# Shaping a minibinder against ribosomal protein uL11

The target is large ribosomal subunit protein uL11 from Canis lupus familiaris.

Target sequence: MPPKFDPNEIKVVYLRCTGGEVGATSALAPKIGPLGLSPKKVGDDIAKATGDWKGLRITVKLTIQNRQAQIEVVPSASALIIKALKEPPRDRKKQKNIKHSGNITFDEIVNIARQMRHRSLARELSGTIKEILGTAQSVGCNVDGRHPHDIIDDINSGAVECPAS

Starting binder sequence: DEIKRFISFDLSSMRKIVRALWEIAEEKFTSDDTSKEEKKIAERLMFILDDMEDHLEFAQEYLDNL

In silico complex, binder last:
């Protein structure tokens, strides 16, 4: 016997989409139609909520209650790196390492690692930082003007010290 | 170019596997029969698989630009 729909119950649904685009309502309808939501309205709301991520493959979290959906972007490490490249890293008065090719500071890498800590496979922040550096390599950007793998090697050798938290 | 084609096929196969695992985890996450603890595990798996898919997509893009 399938569970009964209760509009007051909080339901969470994940889906992947391209930011800023109205997703195909056919993919959305089976997931939210039985919950009493309009796939067209929710699709329009997703497109509006993901405008800052235009053109990127992203995951959205729909929190559904009272026949309404609250939409939250769940950024991946790659999405956070790409967004940081389009928006210059914050200037912390330490140094300017922005180059012609895409470049992000090590401090920004650490900040992304903190945001991703709970999703990381690593037991400590330094491991999460190496995961983010690996993603930066895949994205094709430099970190502090260096190839991300060189920084990973320095972390492994102890030449670069990572914060504990 | 023969090496590029072999690697591209492997990347495509891995992306299909990642997507299939994601669907299994999502199905588990949404099921009313799944305990709260199991839902947490399924949710974590979905995030891990999203990251894996992204890595595979960027690896393909890197390969295409060689």
């Amino acid at each position: 016997m399938p569970p009964k729909f209760d509009p007051n119950e909080i339901k969470v649904v994940y889906l992947r989409c391209t930011g800023g685009e109205v997703g195909a309502t056919s993919a959305l309808a089976p997931k939210i139609g039985p919950l009493g939501l309009s796939p067209k309205k929710v699709g329009d709301d997703i497109a509006k909520a993901t405008g800052d991520w235009k053109g990127l493959r992203i995951t959205v979290k729909l929190t559904i209650q009272n026949r309404q959906a609250q939409i939250e972007v769940v950024p991946s490490a790659s999405a956070l790196i790409i967004k940081a490249l389009k928006e210059p890293p914050r200037d912390r008065k330490k140094q300017k390492n922005i180059k012609h090719s895409g470049n992000i500071t090590f401090d920004e890498i650490v900040n992304i690692a903190r945001q991703m800590r709970h999703r990381s496979l690593a037991r400590e922040l330094s491991g999460t930082i190496k995961e983010i550096l690996g993603t930066a390599q895949s994205v094709g950007c430099n970190v502090d003007g260096r190839h991300p793998h060189d920084i990973i090697d320095d972390i492994n050798s102890g030449a670069v010290e990572c914060p504990a938290s | 170019d023969e090496i590029k084609r072999f690697i591209s096929f492997d990347l495509s196969s891995m992306r299909k596997i990642v997507r299939a695992l994601w669907e299994i985890a999502e199905e588990k996450f949404t099921s009313d029969d799944t305990s709260k603890e199991e839902k947490k595990i399924a949710e974590r798996l979905m995030f891990i698989l999203d990251d894996m898919e992204d890595h595979l997509e960027f690896a393909q893009e890197y390969l295409d630009n060689l």

Every complex here is a computed model, and every effect on binding is estimated from the modelled interface rather than measured.

## Helix 2 and the target's arginines

The first candidate, F29L + F47W + D51Q, leaves predicted binding about the same. On helix 2, W47 keeps the old phenylalanine's packing against target R119 but trades target Y14 and V74 for P75, S76, A77 and M116. Neutral Q51 exchanges a salt bridge to target R119 for a hydrogen bond to the target's A77 backbone, while L29 on helix 1 loses target V12. Gains and losses may cancel, and the starting design remains the incumbent.

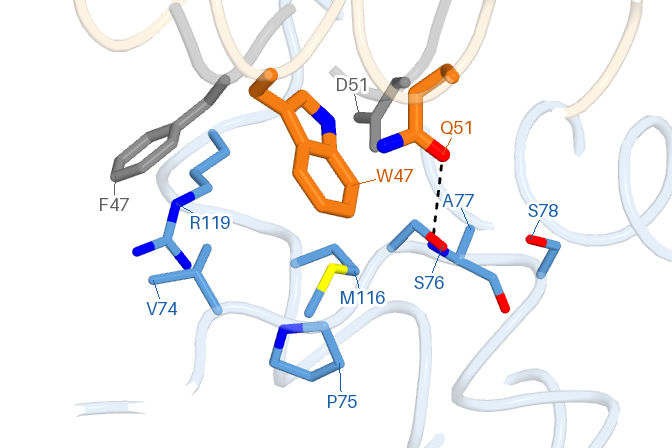
F47W and D51Q near target V74, A77, M116 and R119, with old side chains gray, new ones orange and target residues blue. Throughout, dashed lines are the polar contacts of just the one model drawn; a bond that most other predictions lack is treated as absent in the text.

D51E + E53D + F58L is a better predicted binder and becomes the incumbent. The longer E51 gives up the bridge to target R119, lies against target S76 and hydrogen-bonds to the neighboring A77 backbone. The shorter D53 only grazes target R16, and L58 keeps target S138 and V139 while releasing S78 and I82. With so many contacts lost, the improvement has no obvious structural explanation.

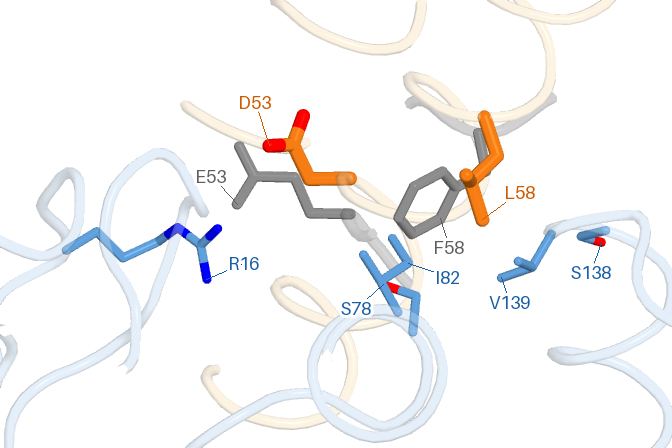
F58L and E53D with target R16, S78, I82, S138 and V139.

## Around target K31, Y14 and R16

With I24R + E26A + Y62R, expected affinity is essentially unchanged, so the incumbent stays. A26 on helix 1 loses the salt bridge to target K31, but binder E23 picks up that lysine, which may compensate. R24 makes no lasting contact, and R62, near the end of helix 2, only brushes target Q137 to G140.

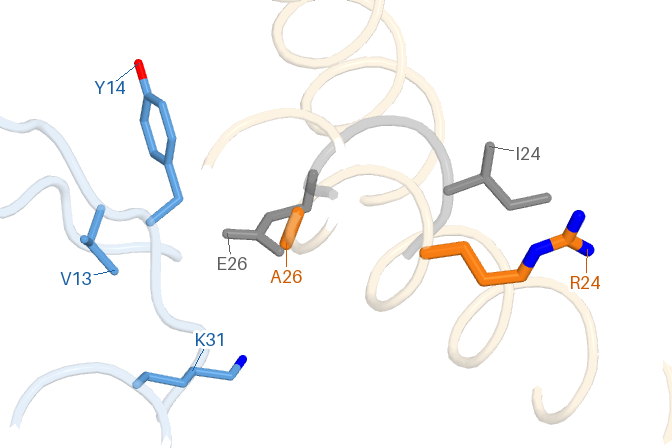
E26A and I24R with target V13, Y14 and K31.

E26V + E43N + D50W is expected to reduce affinity sharply. The binder can no longer be placed reliably, so we have only the old contacts to go on: E26 pairs with target K31, E43 hydrogen-bonds to target Y14, and D50 engages target R16 and T59. Putting a bulky indole in that last, polar site is a plausible cause, though all three acids disappear together.

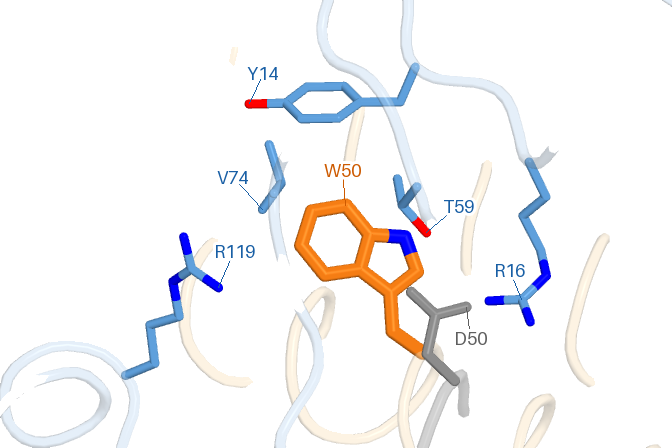
D50W among target Y14, R16, T59, V74 and R119.

R44I + F47S + D54L, all on helix 2, makes a poorer predicted binder. I44 gains packing against target L121, but the small S47 loses target Y14 and V74. L54 rests on target S78 without the aspartate's salt bridge to target R16 or its hydrogen bonds to target S76 and S78. The added hydrophobic contact apparently cannot repay those losses.

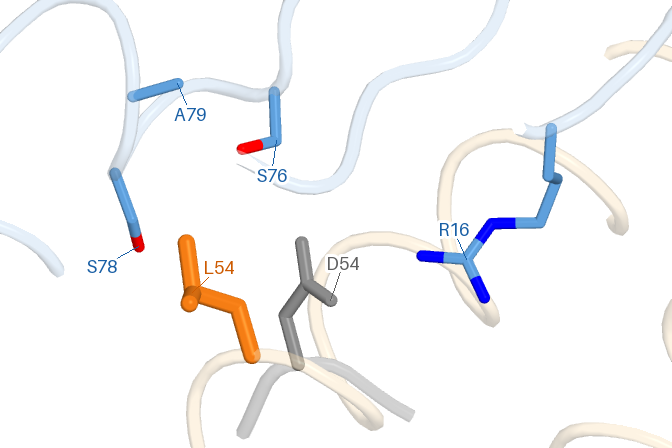
D54L beside target R16, S76, S78 and A79.

## The target's strands, from K11 to R16

W22R + F29V + T30S + R44S is a much poorer predicted binder. In the incumbent, W22 on helix 1 spreads across target Y14, L15 and R16. Arginine replaces that packing with a hydrogen bond to the target's Y14 backbone and brings a positive charge close to target K31, making it my main suspect. V29 also loses target V12, while S30 stays peripheral and S44 meets target L121.

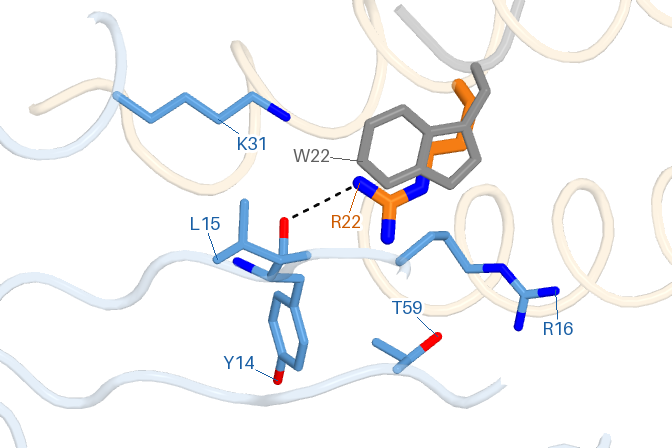
W22R with target Y14, L15, R16 and K31.

E26S + D33R + E37R + A42S makes little difference to predicted affinity and is not kept. S26 drops the bridge to target K31, and binder E23 again takes over. Positions 33, 37 and 42 have no stable target contact before or after, which fits the flat result.

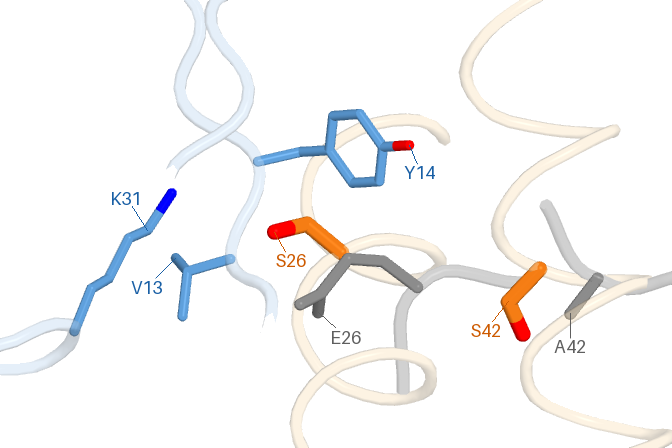
E26S and A42S with target V13, Y14 and K31.

A large reduction in affinity is expected from W22Q + E26G + E43Y + F47E. No dependable docking arrangement emerges. The incumbent's W22 and F47 both pack against target Y14, so making both polar probably strips away much of the interface's hydrophobic center. The E43 carboxylate that hydrogen-bonds to the same tyrosine goes too.

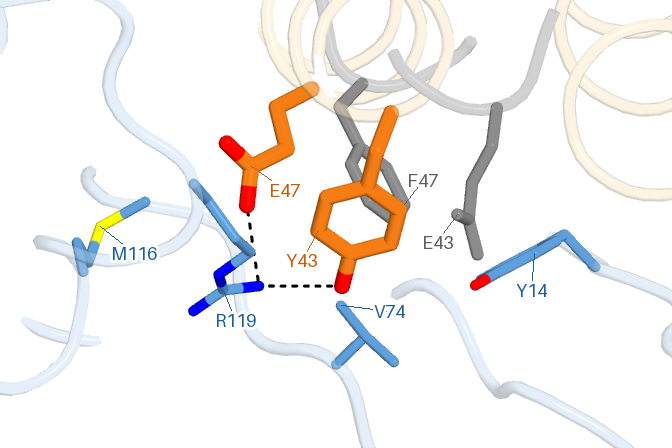
E43Y and F47E near target Y14, V74, M116 and R119.

F29V + T30A + M46I + Y62R is expected to enhance affinity, and all four mutations carry forward. The compact, branched V29 and I46 preserve packing on target Y14, and this time V29 also holds target V12, which A30 merely skims. R62 now hydrogen-bonds to the backbone of target Q137 and S138, while binder E26 gains packing and a backbone hydrogen bond at target Y14. Smaller side chains may let helix 1 settle against the strand. Since F29V and Y62R each appear in an earlier candidate that brings no gain, context seems to matter.

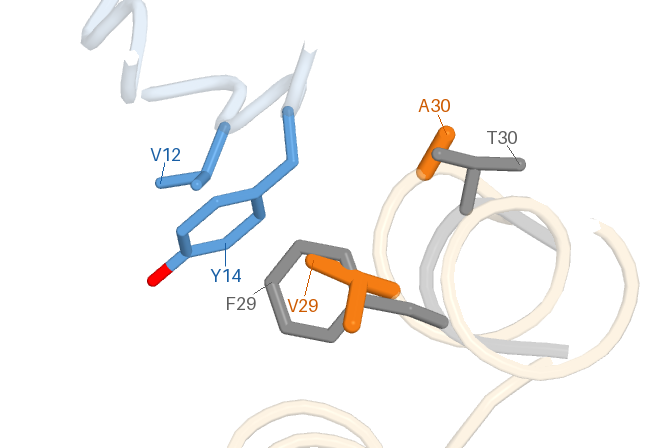
F29V and T30A beside target V12 and Y14.

E26R + E27A + T34S + K36R is a comparable predicted binder, leaving the incumbent in place. R26 turns a salt bridge with target K31 into a meeting of like charges, yet still packs against it and target Y14. The other mutated positions stay off the target. Charge at 26 looks negotiable, although a new bridge from binder E43 to target K61 may hide a cost.

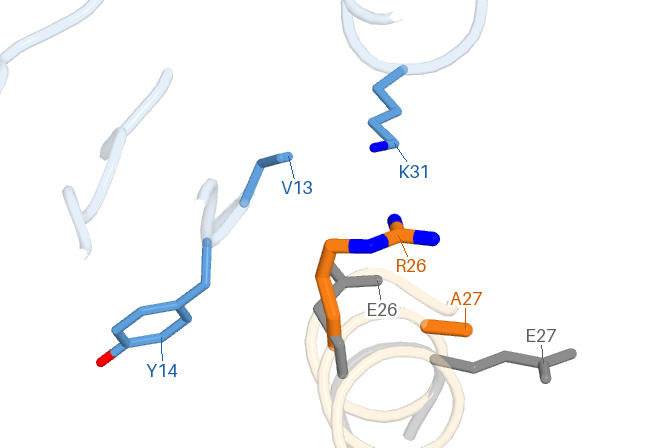
E26R and E27A with target V13, Y14 and K31.

## The target's S76 and S78 patch and the interface rim

E23W + F47D + D54N gives a far poorer predicted binder, with no trustworthy placement on the target. E23 has little contact to lose. However, D47 puts a charge where a ring lay against target Y14, V74 and R119, and N54 cannot form a salt bridge with target R16 despite its similar shape. Either change could account for the drop.

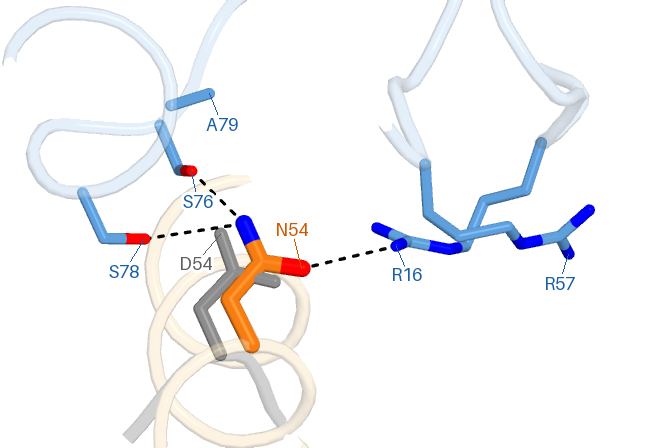
D54N among target R16, R57, S76, S78 and A79.

Predicted affinity holds steady with F6M + A30S + A42G, and the incumbent stands. Positions 6 and 42 do not engage the target, and S30 only skirts target K11 to V13, so there is little interface chemistry to disturb.

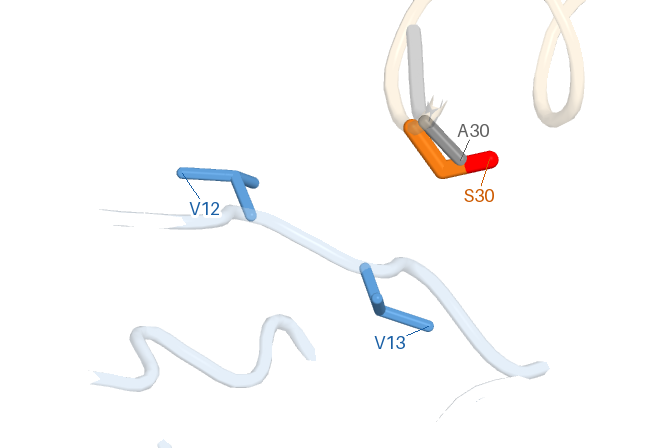
A30S next to target V12 and V13.

D33R + E37R + E57M is a slightly better predicted binder and takes over as incumbent. Neither loop position 33 nor helix 2 positions 37 and 57 make steady target contact, before or after, and binder R62 even loses its bond to target S138. The contacts do not explain this small gain.

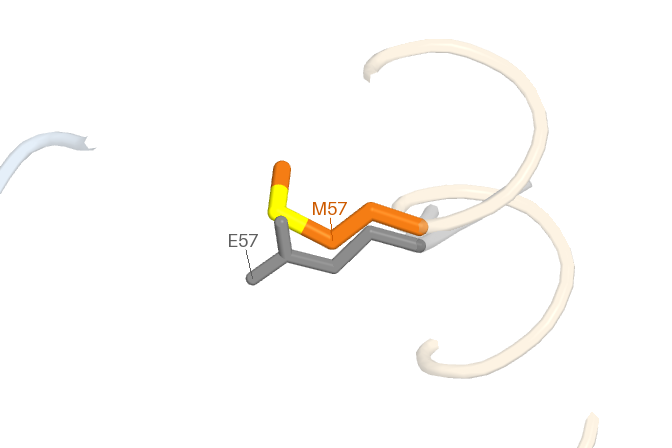
E57M, with no target residue close enough to be drawn.

W22V + D32Y + D54K + H55I is expected to reduce affinity greatly, and the resulting complex is too uncertain to interpret. Valine lacks W22's broad ring, Y32 cannot keep the loop's salt bridge to target K11, and I55 cannot reproduce the histidine's hydrogen bonds to target T135 and S138. K54 also reverses the charge facing target R16. Any of these could contribute.

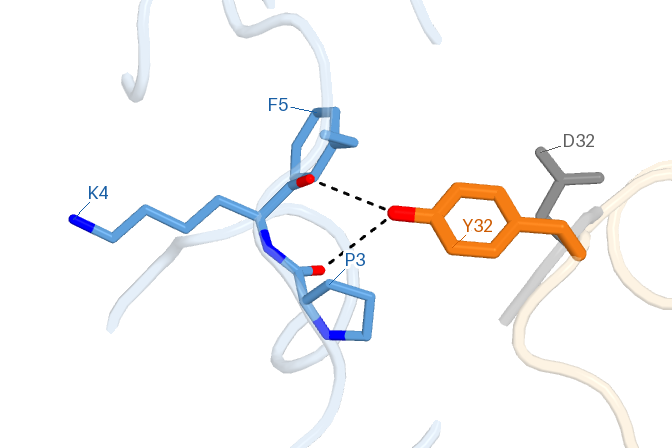
D32Y near target P3, K4 and F5, with the old binder laid onto the new pose.

E26L + S31E + D54W comes out as a much poorer predicted binder, again without a reliable binding mode. Loop residue S31 has only a glancing contact with target K11, and position 26 tolerates several other side chains. Suspicion therefore falls on W54, which is bulky and lacks the carboxylate that links target R16, S76 and S78.

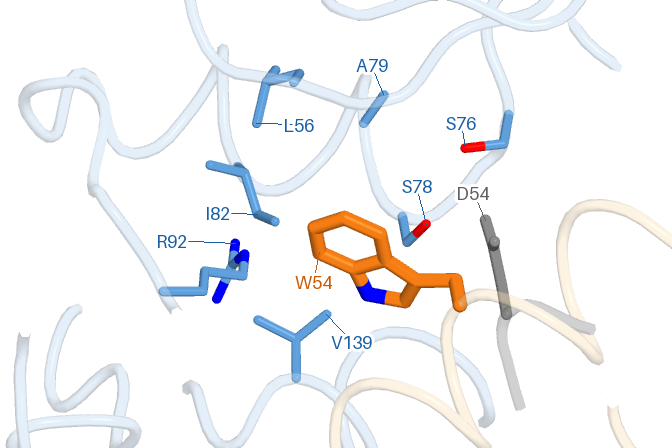
D54W with target S76, S78, I82, R92 and V139.

## The flanks at target Y14 and S138

For F9A + W22H + V29F + R44S, the prediction is a steep reduction in affinity. H22 keeps target R16 and hydrogen-bonds to target T59 but no longer covers target Y14 and L15, and binder E26 shifts its hydrogen bond from the target's Y14 backbone to that of R16. F29 has the same partners as the valine, while A9 and S44 stay clear of the target. The smaller ring at 22 is the likeliest cause, though it is not tested alone.

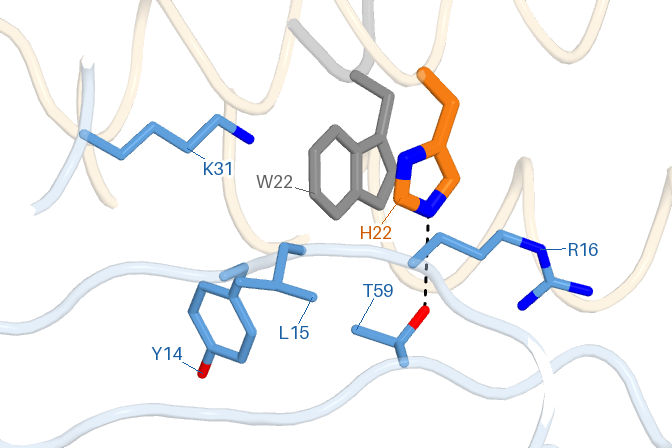
W22H with target Y14, L15, R16, K31 and T59.

I3L + A30S + L58F + R62H is about level with the incumbent in predicted binding and is not adopted. F58 regains target S78 and I82, H62 bonds to the backbone of target S138 instead of Q137, and S30 keeps a main-chain hydrogen bond to target K11. L3 lies outside the interface. The extra aromatic packing brings no evident benefit in this combination.

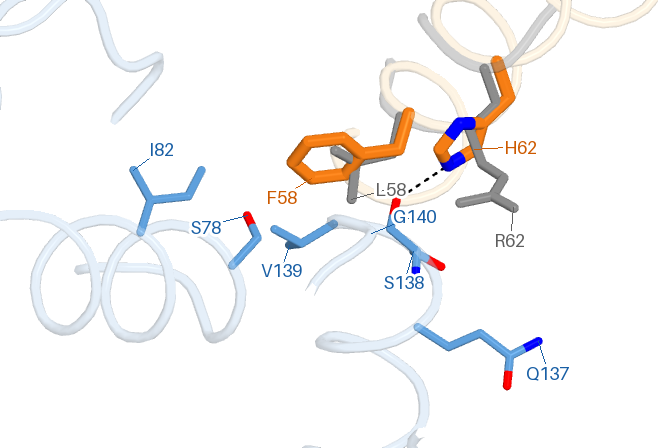
L58F and R62H near target S78, I82 and Q137 to G140.

## The interface as a whole

The best design carries F29V + T30A + D33R + E37R + M46I + D51E + E53D + E57M + F58L + Y62R. It is a far better predicted binder than the start, with an interface modelled at moderate confidence.

Final binder sequence: DEIKRFISFDLSSMRKIVRALWEIAEEKVASDRTSKREKKIAERLIFILDEMDDHLMLAQERLDNL

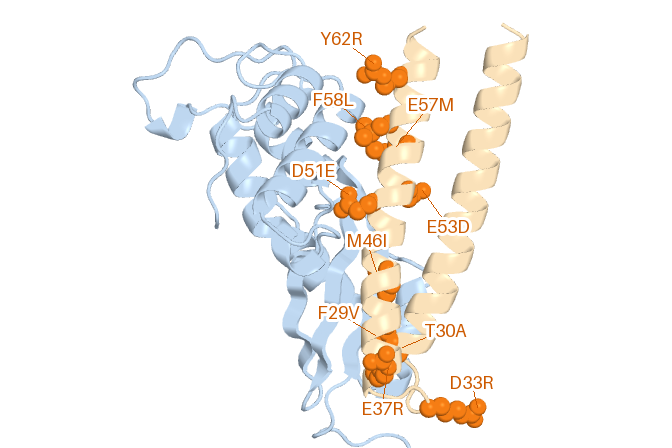
The whole final complex, with the target pale blue, the binder pale orange and side chains that differ from the start as orange spheres.

The predictions favor a hydrophobic cluster around target Y14: tryptophan at binder position 22, an aromatic ring at 47, and nonpolar residues at 29 and 46, where valine and isoleucine suffice. Binder E43 adds a hydrogen bond to that tyrosine. Beside the cluster, they favor acids facing target R16, especially binder D50 and D54, which also hydrogen-bond to the target's nearby threonine and serines. These preferences are inferred from mutations made in groups.

Farther along helix 2, the favored design meets the target's A77 backbone with E51, target T135 and S138 with H55, and the target's Q137 backbone with R62. Binder position 58 appears to accept leucine or phenylalanine against target V139, and positions 26 and 30 allow some variety.

The changes to avoid are replacing binder W22, making position 47 small or acidic, and removing the carboxylate at 54, or probably at 50. Every candidate that includes one of them is a poorer predicted binder.